# Varying a nanobody against a bacterial anti-sigma factor antagonist

One lysine stood out on a helix of the target, a bacterial anti-sigma factor antagonist. In the starting complex, it formed salt bridges with a nanobody's aspartates, lay against a tryptophan and hydrogen-bonded to that tryptophan's backbone. All structures and binding effects described here came from computation, with nothing measured in the lab.

Target sequence: MELRTTLNDTEMTIALSGELNTLTSPKLAAEIAAHIERINSLIMDFKECDYVSSAGIRVLLSTFKTLKKKQGNMQLINIGENFKEVLDATGLDAVFGLI

Starting nanobody, numbered sequentially along the chain: QVQLVESGGGLVQAGGSLRLSCAASGLTSSIKITAWFRRAPGKEREFVAAITVSDGRTYYADSVKGRFTISRDHAKNTVSLQMNSLRPEDTAVYYCAADDDFPLGGYHSELWYDYWGQGTRVTVSA

Predicted structure:
């Protein structure tokens, strides 16, 4: 799994390439943790990442809750068909503002 | 941190009643929502009911509406699930779950909740 991080002031964008699974989720968590105190907004780009496991979703949810507590926001963009099905099946599409 | 311990499970005949309790300890003042989930043999864990701390709003799965009642005892830091008119398909391990954040539409998702009990078994015989 590859991460591309772009910072513009307090907005961070992370583009994922590959799979977000049990083995790769710690890499994403570490990248977010390195910047989380200095940002208000996180954009997660899934254009090249259509597989997201429950471990990956838990990293996304933990990040969502952290940003919400400091009145920031988190946005998921370019969500593929497989990941969208997982979010729907777990009842989390409304949490991330997808419906 | 928060620790949750379920109690009240057991064997009951169809049509009977049981009352489950979830005792919370630790930093319980941070809890915003408590829920019950269940896992039947060979099935995935499913939402049963939830209650919010601030205003006591309750949520139920369609399969238990009218039969189960979730309630909260502020003084004892406990949440209870009164289960009436029990059916064999209610047989499951029942889990208490809680979170220190208020969900916006995600209260029925097990992935939302950070704190979990060990579960208590309920068996409903025909």

That lysine was Lys65, and the nanobody reached it and its surroundings through the CDR3 loop. The binder's Asp99 and Asp114 paired with Lys65, Asp100 with Lys69, and Asp101 with Lys68. Further along the loop, His108, Ser109, Leu111 and Trp112 covered a largely nonpolar surface that included the target's Ile57, Leu61, Phe64, Gly91, Leu92 and Val95. Each design was made from, and compared with, the best one so far, called the parent. All mutations were in the binder, and in CDR3 unless noted.

Design 1. Asp101→Glu increased predicted affinity and was carried forward. The longer acid kept the salt bridge to the target's Lys68 but rested against Lys65 and Lys69 instead, while the binder's Phe102 lost a backbone hydrogen bond to Lys68. The extra reach probably suited this cluster of flexible, positive side chains.

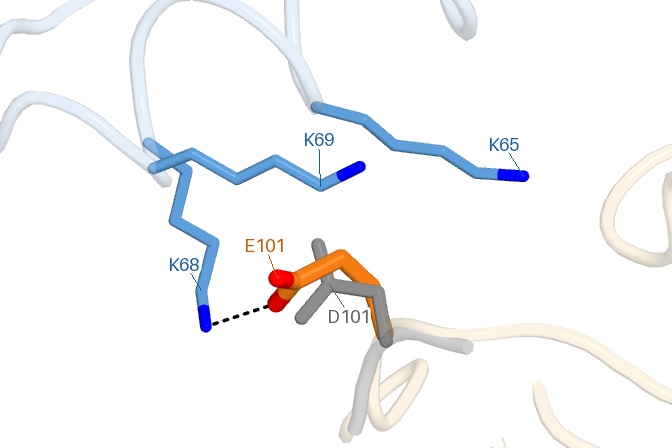
Asp101→Glu, with the old side chain in gray, the new one in orange, and the target's Lys65, Lys68 and Lys69 in blue. Each close-up shows one of several predicted models, with close polar atoms joined by dashes; the discussion ignores those that don't recur across predictions.

Design 2. With Leu111→Ser and Trp112→Asp, computed binding went down sharply. The leucine had touched the target's Ser54, Ile57, Arg58, Thr90 and Leu92, and the tryptophan had covered Leu61, Phe64, Lys65 and Val95. No reliable binding arrangement emerged, plausibly because small polar groups could not replace so much hydrophobic surface.

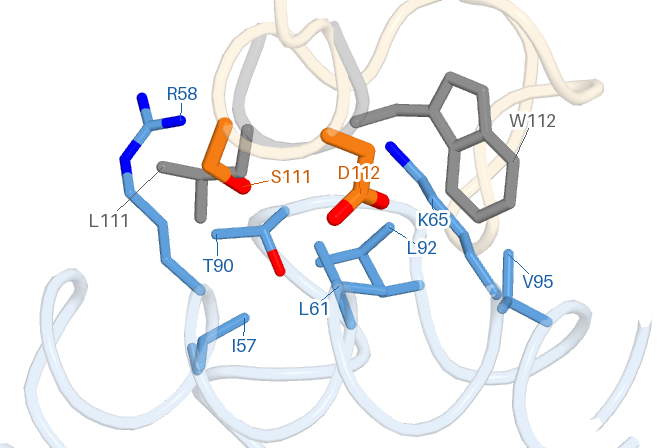
Leu111→Ser and Trp112→Asp, overlaid on the parent's pose near the target's Ile57, Leu61, Lys65 and Leu92.

Design 3. Leu104→Gly with Gly106→Ser outperformed the parent in silico and took its place. Position 104 had no lasting target contact before or after. Where Gly106 had only grazed the target, serine hydrogen-bonded to the backbone of Gly91 and leaned on Leu92, although the binder's Leu111 lost touch with Ser54 and Ile57. The new bond may have helped, but so may added flexibility at 104.

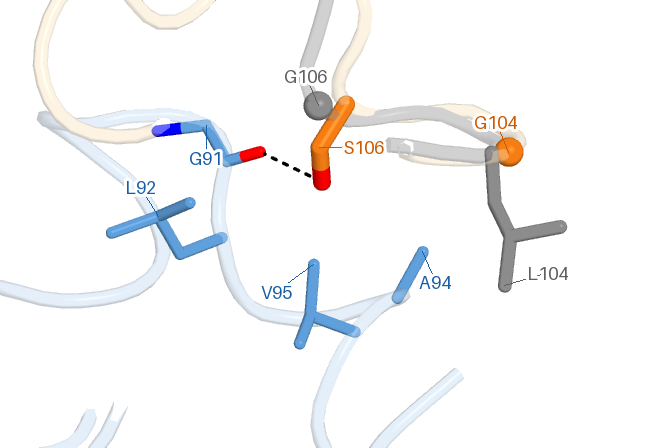
Gly106→Ser and Leu104→Gly, with the target's Gly91, Leu92, Ala94 and Val95.

Design 4. Asp99→Phe plus Ser106→Thr gave a far poorer predicted binder, which could not be placed on the target with confidence. Phenylalanine removed the charge that had paired with the target's Lys65, and threonine added a methyl group beside Gly91 and Leu92. The lost salt bridge was a likely contributor, though the effects were not separated.

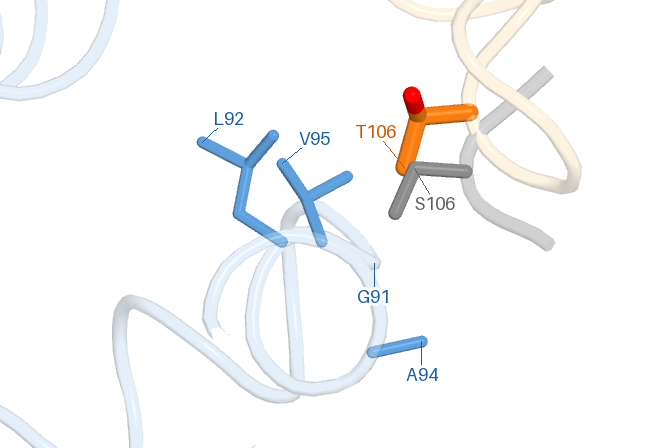
Ser106→Thr beside the target's Gly91, Leu92, Ala94 and Val95.

Design 5. The combination of Ser106→Tyr and Ser109→Thr was computed to be strongly unfavorable. Tyrosine settled against the target's Ala94 and Val95, giving up the hydrogen bond to Gly91. Ser109 had bonded to the backbone of the target's Thr90, whereas threonine only brushed Thr90 and Leu92. Both replacements still carried a hydroxyl, but their shapes apparently kept it from the backbone.

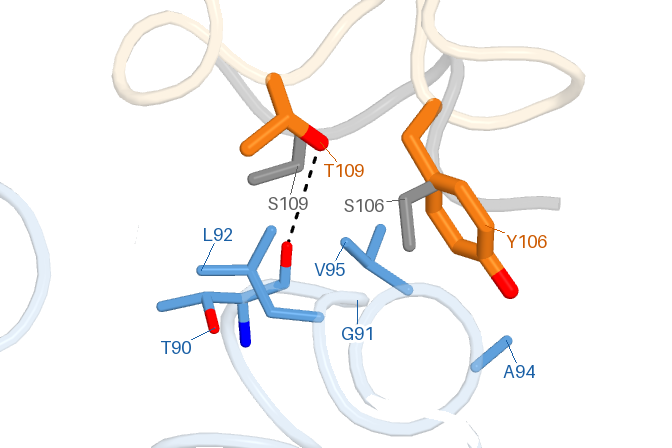
Ser106→Tyr and Ser109→Thr near the target's Thr90, Gly91, Leu92, Ala94 and Val95.

Design 6. Ile33→Leu, in CDR1, left predicted affinity essentially unchanged and was not kept. Neither isomer made steady contact with the target. Elsewhere, the binder's Glu101 gained contact with Lys68 and its Leu111 with Ile57, without any clear benefit.

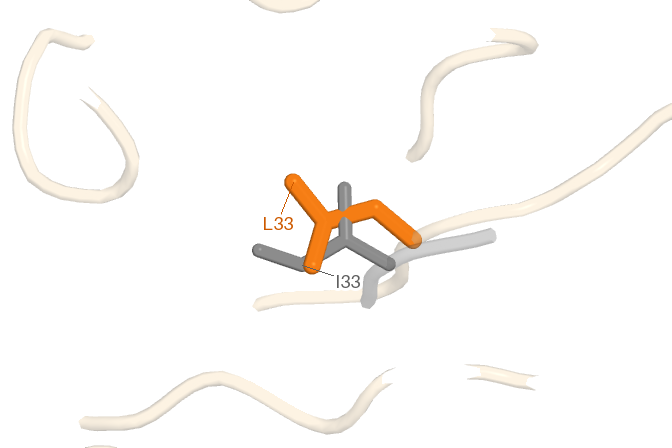
Ile33→Leu, with no target residue close enough to be drawn.

Design 7. Thr52→Arg in CDR2, together with Trp112→Asn, greatly decreased predicted affinity and left the complex uncertain. Thr52 had not engaged the target, while Trp112 had spanned its Leu61, Phe64, Lys65 and Val95. Trading that broad ring for a small amide seemed the likelier cause, although the arginine could have contributed.

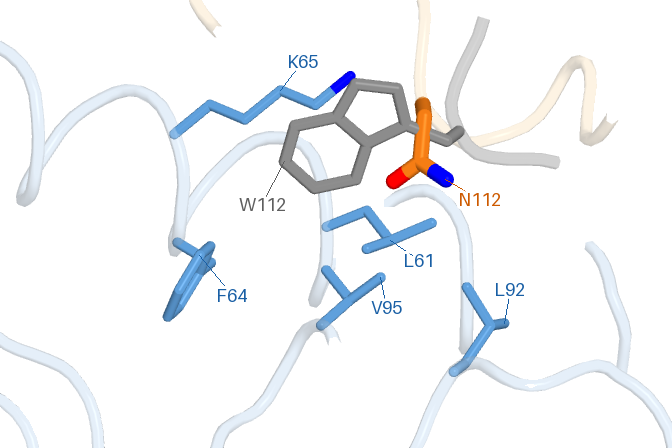
Trp112→Asn among the target's Leu61, Phe64, Lys65, Leu92 and Val95.

Design 8. Ser106→Gly with Ser109→Asn underperformed in silico by a wide margin. Glycine gave up the hydrogen bond to the target's Gly91, while asparagine preserved the one to Thr90. The binder's Leu111 came away from Thr90 and Leu92, and its Glu101 shifted its packing from Lys65 to Lys68. The larger residue at 109 may have kept its own bond at its neighbor's expense.

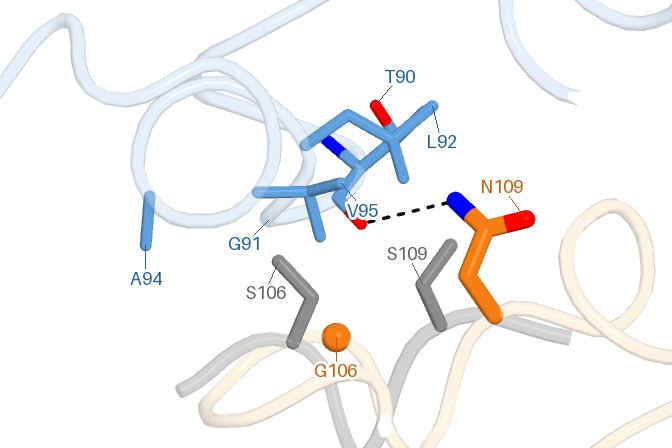
Ser109→Asn and Ser106→Gly, with the target's Thr90, Gly91, Leu92 and Val95.

Design 9. Asp99→Lys sent computed binding steeply down, and no dependable pose was found. The aspartate had formed a salt bridge with the target's Lys65. Reversing its charge presumably turned that attraction into repulsion, and here no second mutation shared the blame.

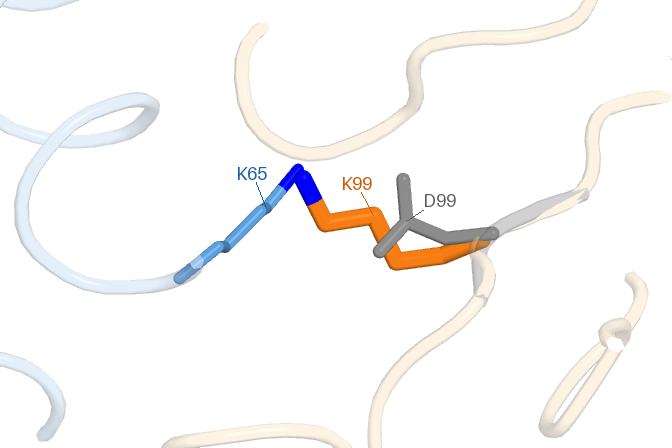
Asp99→Lys, overlaid on the parent's pose beside the target's Lys65.

Design 10. Pro103→Phe and Ser106→Gly produced a better predicted binder, which became the parent. Proline had merely skimmed the target's Val95, but phenylalanine lay against Lys65 and Lys68, whose long hydrocarbon stems can support a ring. The binder's Glu101 gained a salt bridge to Lys69, its Leu111 regained Ser54 and Ile57, and its Asp114 lost the bridge to Lys65. Glycine again gave up the bond to the target's Gly91, so that bond was dispensable in this setting.

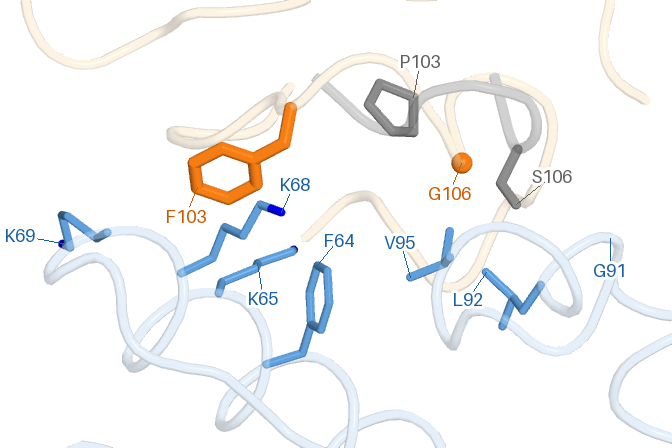
Ser106→Gly and Pro103→Phe, with the target's Lys65, Lys68, Lys69, Gly91 and Val95.

Design 11. After Asp99→Glu and Ser109→Arg, predicted affinity decreased dramatically, and the nanobody had no well-defined placement. Glutamate retained the charge that had paired with the target's Lys65 but changed its reach. Arginine put a long, positive side chain where serine had fitted against Thr90 and Leu92. Either could have upset the fit.

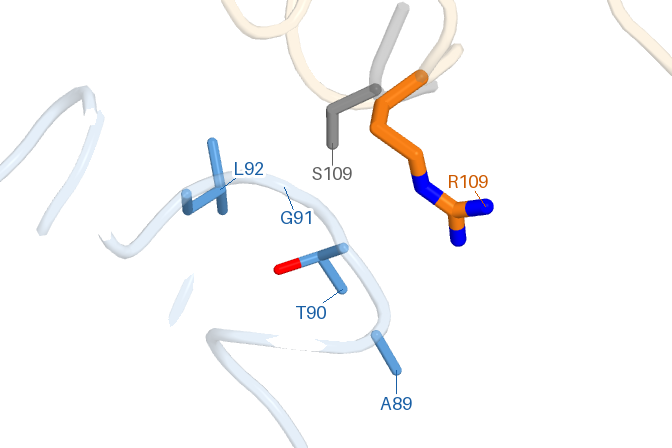
Ser109→Arg near the target's Ala89, Thr90, Gly91 and Leu92.

Design 12. Ser109→Ala alongside Leu111→Arg was computed to be highly unfavorable, yielding no trustworthy complex. Alanine lacked the hydroxyl that had bonded to the target's Thr90. Arginine brought charge to a spot bordered by the target's nonpolar Ile57 and Leu92 and its positive Arg58, probably a mismatch with both kinds of neighbor.

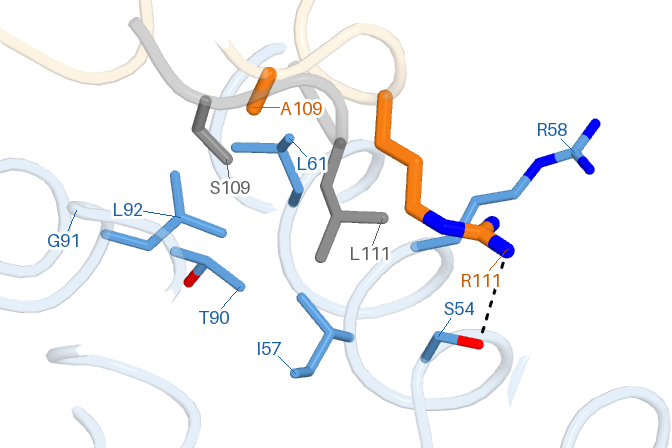
Leu111→Arg and Ser109→Ala, with the target's Ile57, Arg58, Thr90 and Leu92.

Design 13. Phe103→Trp made a much poorer predicted binder. The bigger ring kept the contacts with the target's Lys65 and Lys68 and also reached Phe64, but the binder's Trp112 lost its own contact with Phe64. The two tryptophans may have competed for the same surface.

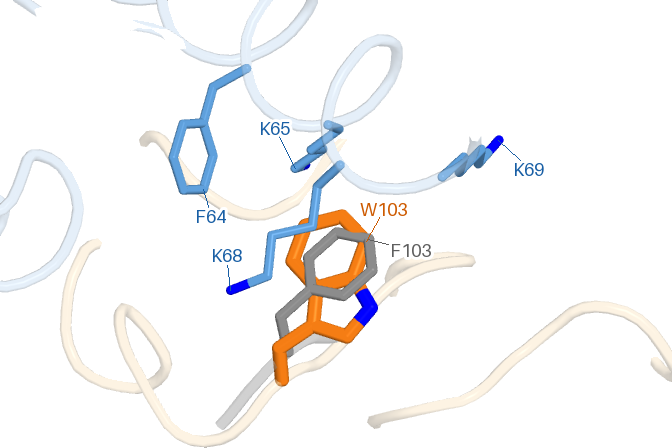
Phe103→Trp beside the target's Phe64, Lys65, Lys68 and Lys69.

Design 14. With Ser109→Tyr and Tyr113→Arg, computed binding fell far below the parent's, and the pose became unreliable. Tyrosine was probably too large for serine's place by the target's Thr90 and Leu92. Tyr113 had made only glancing contact with the target's Arg58, but an arginine there could have added repulsion.

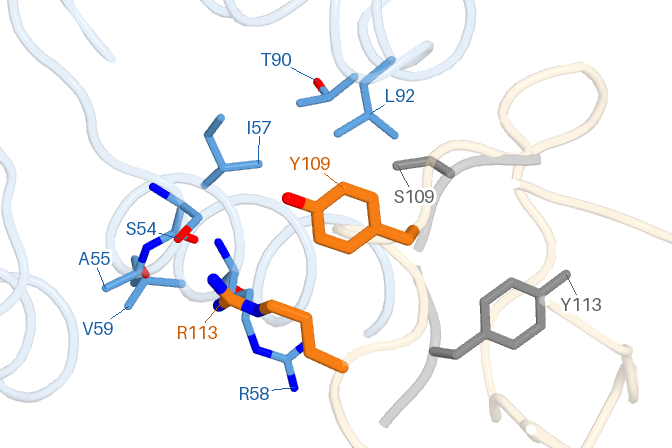
Ser109→Tyr and Tyr113→Arg, overlaid on the parent's pose near the target's Ser54, Arg58, Thr90 and Leu92.

Design 15. Trp112→Glu severely underperformed in silico, with no convincing arrangement on the target. An acid might seem a natural partner for the target's Lys65, but the tryptophan had also covered Leu61, Phe64 and Val95. This lone mutation suggested that nonpolar coverage mattered more here than complementary charge.

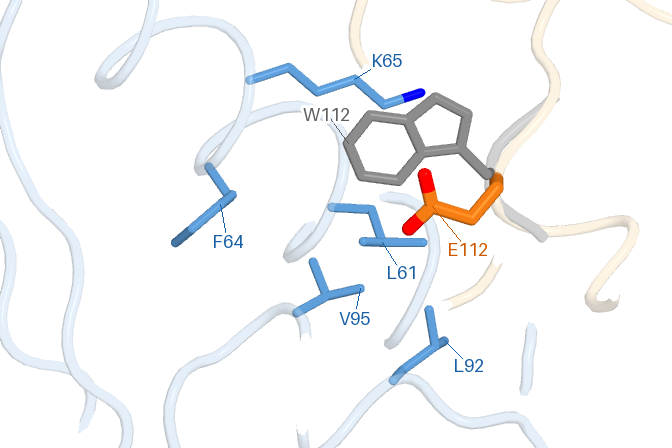
Trp112→Glu among the target's Leu61, Phe64, Lys65, Leu92 and Val95.

Design 16. Tyr107→Leu paired with Asp114→Glu brought a large decrease in predicted affinity. Position 107 had no persistent target contact in either form, and position 114 lost only a faint touch on the target's Arg58 and Lys65. The contacts did not explain a drop of this size.

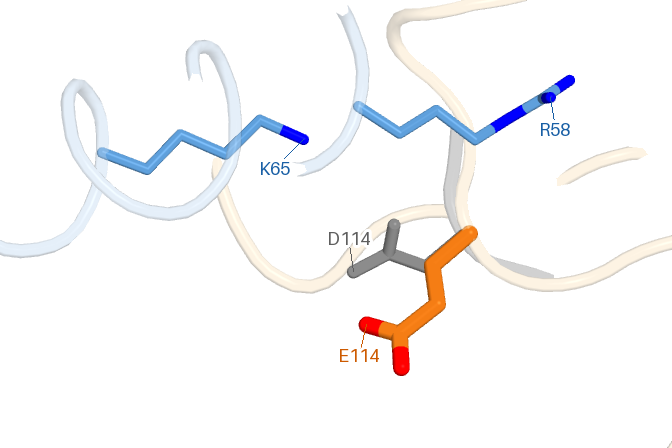
Asp114→Glu near the target's Arg58 and Lys65.

Design 17. Glu101→Gln was computed to be very unfavorable. Glutamine still rested on the target's Lys65 but lost both the packing and the salt bridge with Lys69. Since the two side chains are nearly the same size, the result pointed to the negative charge as the important feature.

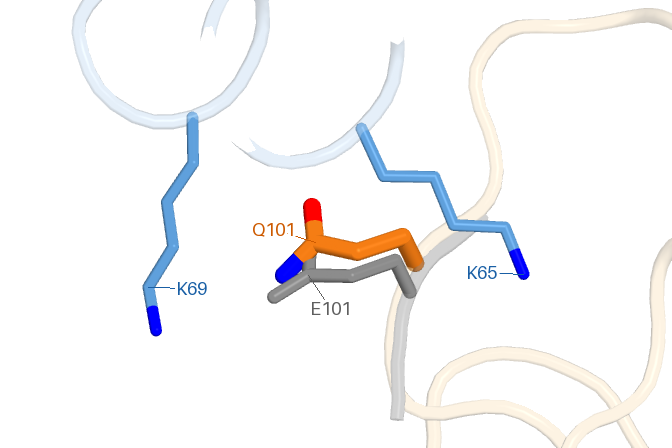
Glu101→Gln beside the target's Lys65 and Lys69.

Design 18. Gly106→Phe and Trp112→Val drove computed binding down heavily, leaving the binding mode unresolved. Valine was hydrophobic but probably too small to span the target's Leu61, Phe64 and Val95 as tryptophan had. Phenylalanine may also have crowded a spot where glycine had scarcely reached Val95.

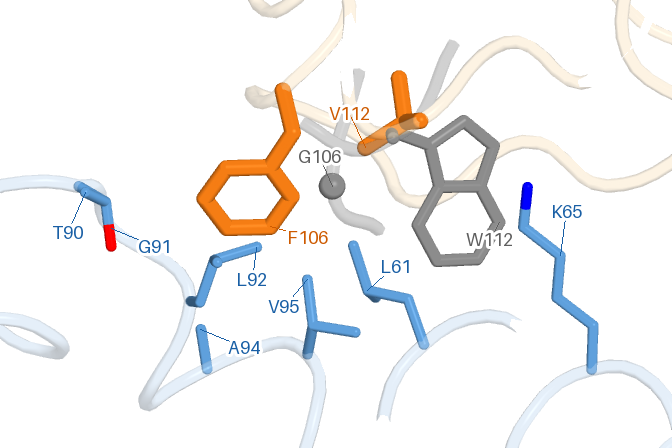
Trp112→Val and Gly106→Phe, with the target's Leu61, Lys65, Gly91, Leu92 and Val95.

Design 19. Ser109→His resulted in a far poorer predicted binder, without a credible pose. Serine had hydrogen-bonded to the backbone of the target's Thr90 while sitting against Leu92. Histidine can form hydrogen bonds too, but its ring likely did not fit so close to the backbone.

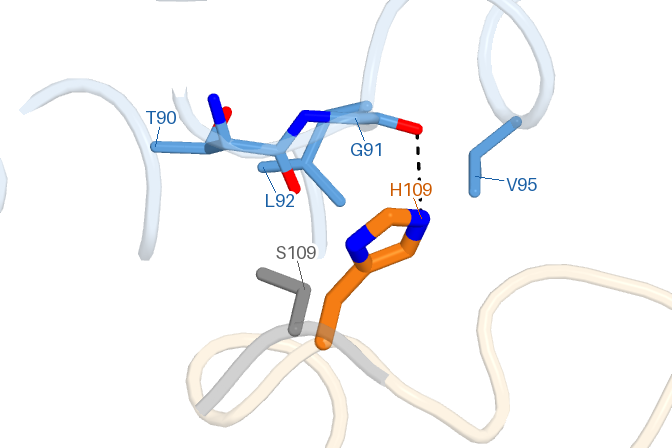
Ser109→His near the target's Thr90, Gly91, Leu92 and Val95.

The best overall was design 10, which differed from the start by Asp101→Glu, Pro103→Phe and Leu104→Gly, position 106 having returned to glycine. It far outperformed the starting nanobody in silico, although its interface was predicted with only moderate confidence.

Final sequence: QVQLVESGGGLVQAGGSLRLSCAASGLTSSIKITAWFRRAPGKEREFVAAITVSDGRTYYADSVKGRFTISRDHAKNTVSLQMNSLRPEDTAVYYCAADDEFFGGGYHSELWYDYWGQGTRVTVSA

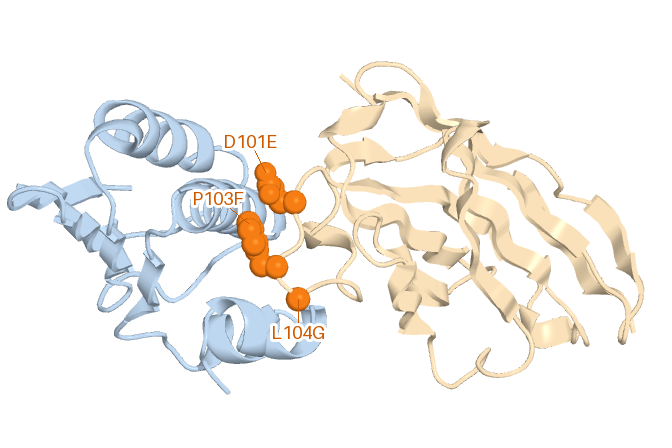
The whole final complex, with the target in pale blue, the binder in pale orange and the side chains that differ from the start as orange spheres.

Along the target's lysine-rich helix, the predictions favored acidic partners: aspartate at binder position 99 for Lys65, and glutamate at 101 for Lys69. Reversing the first charge or neutralizing the second was costly. Phenylalanine at 103 fitted against Lys65 and Lys68 and was much preferred to tryptophan, though neither it nor glycine at 104 was introduced alone.

On the neighboring nonpolar surface, the predictions favored tryptophan at 112 over the target's Leu61, Phe64 and Val95, and a small serine at 109 bonded to the backbone of Thr90. Leucine at 111 covered Ile57 and Leu92, and its polar replacements, tested only alongside other mutations, fared poorly. The changes to avoid, by these computations, were small or charged residues at 112, extra bulk at 103 or 109, and any loss of negative charge at 99 or 101.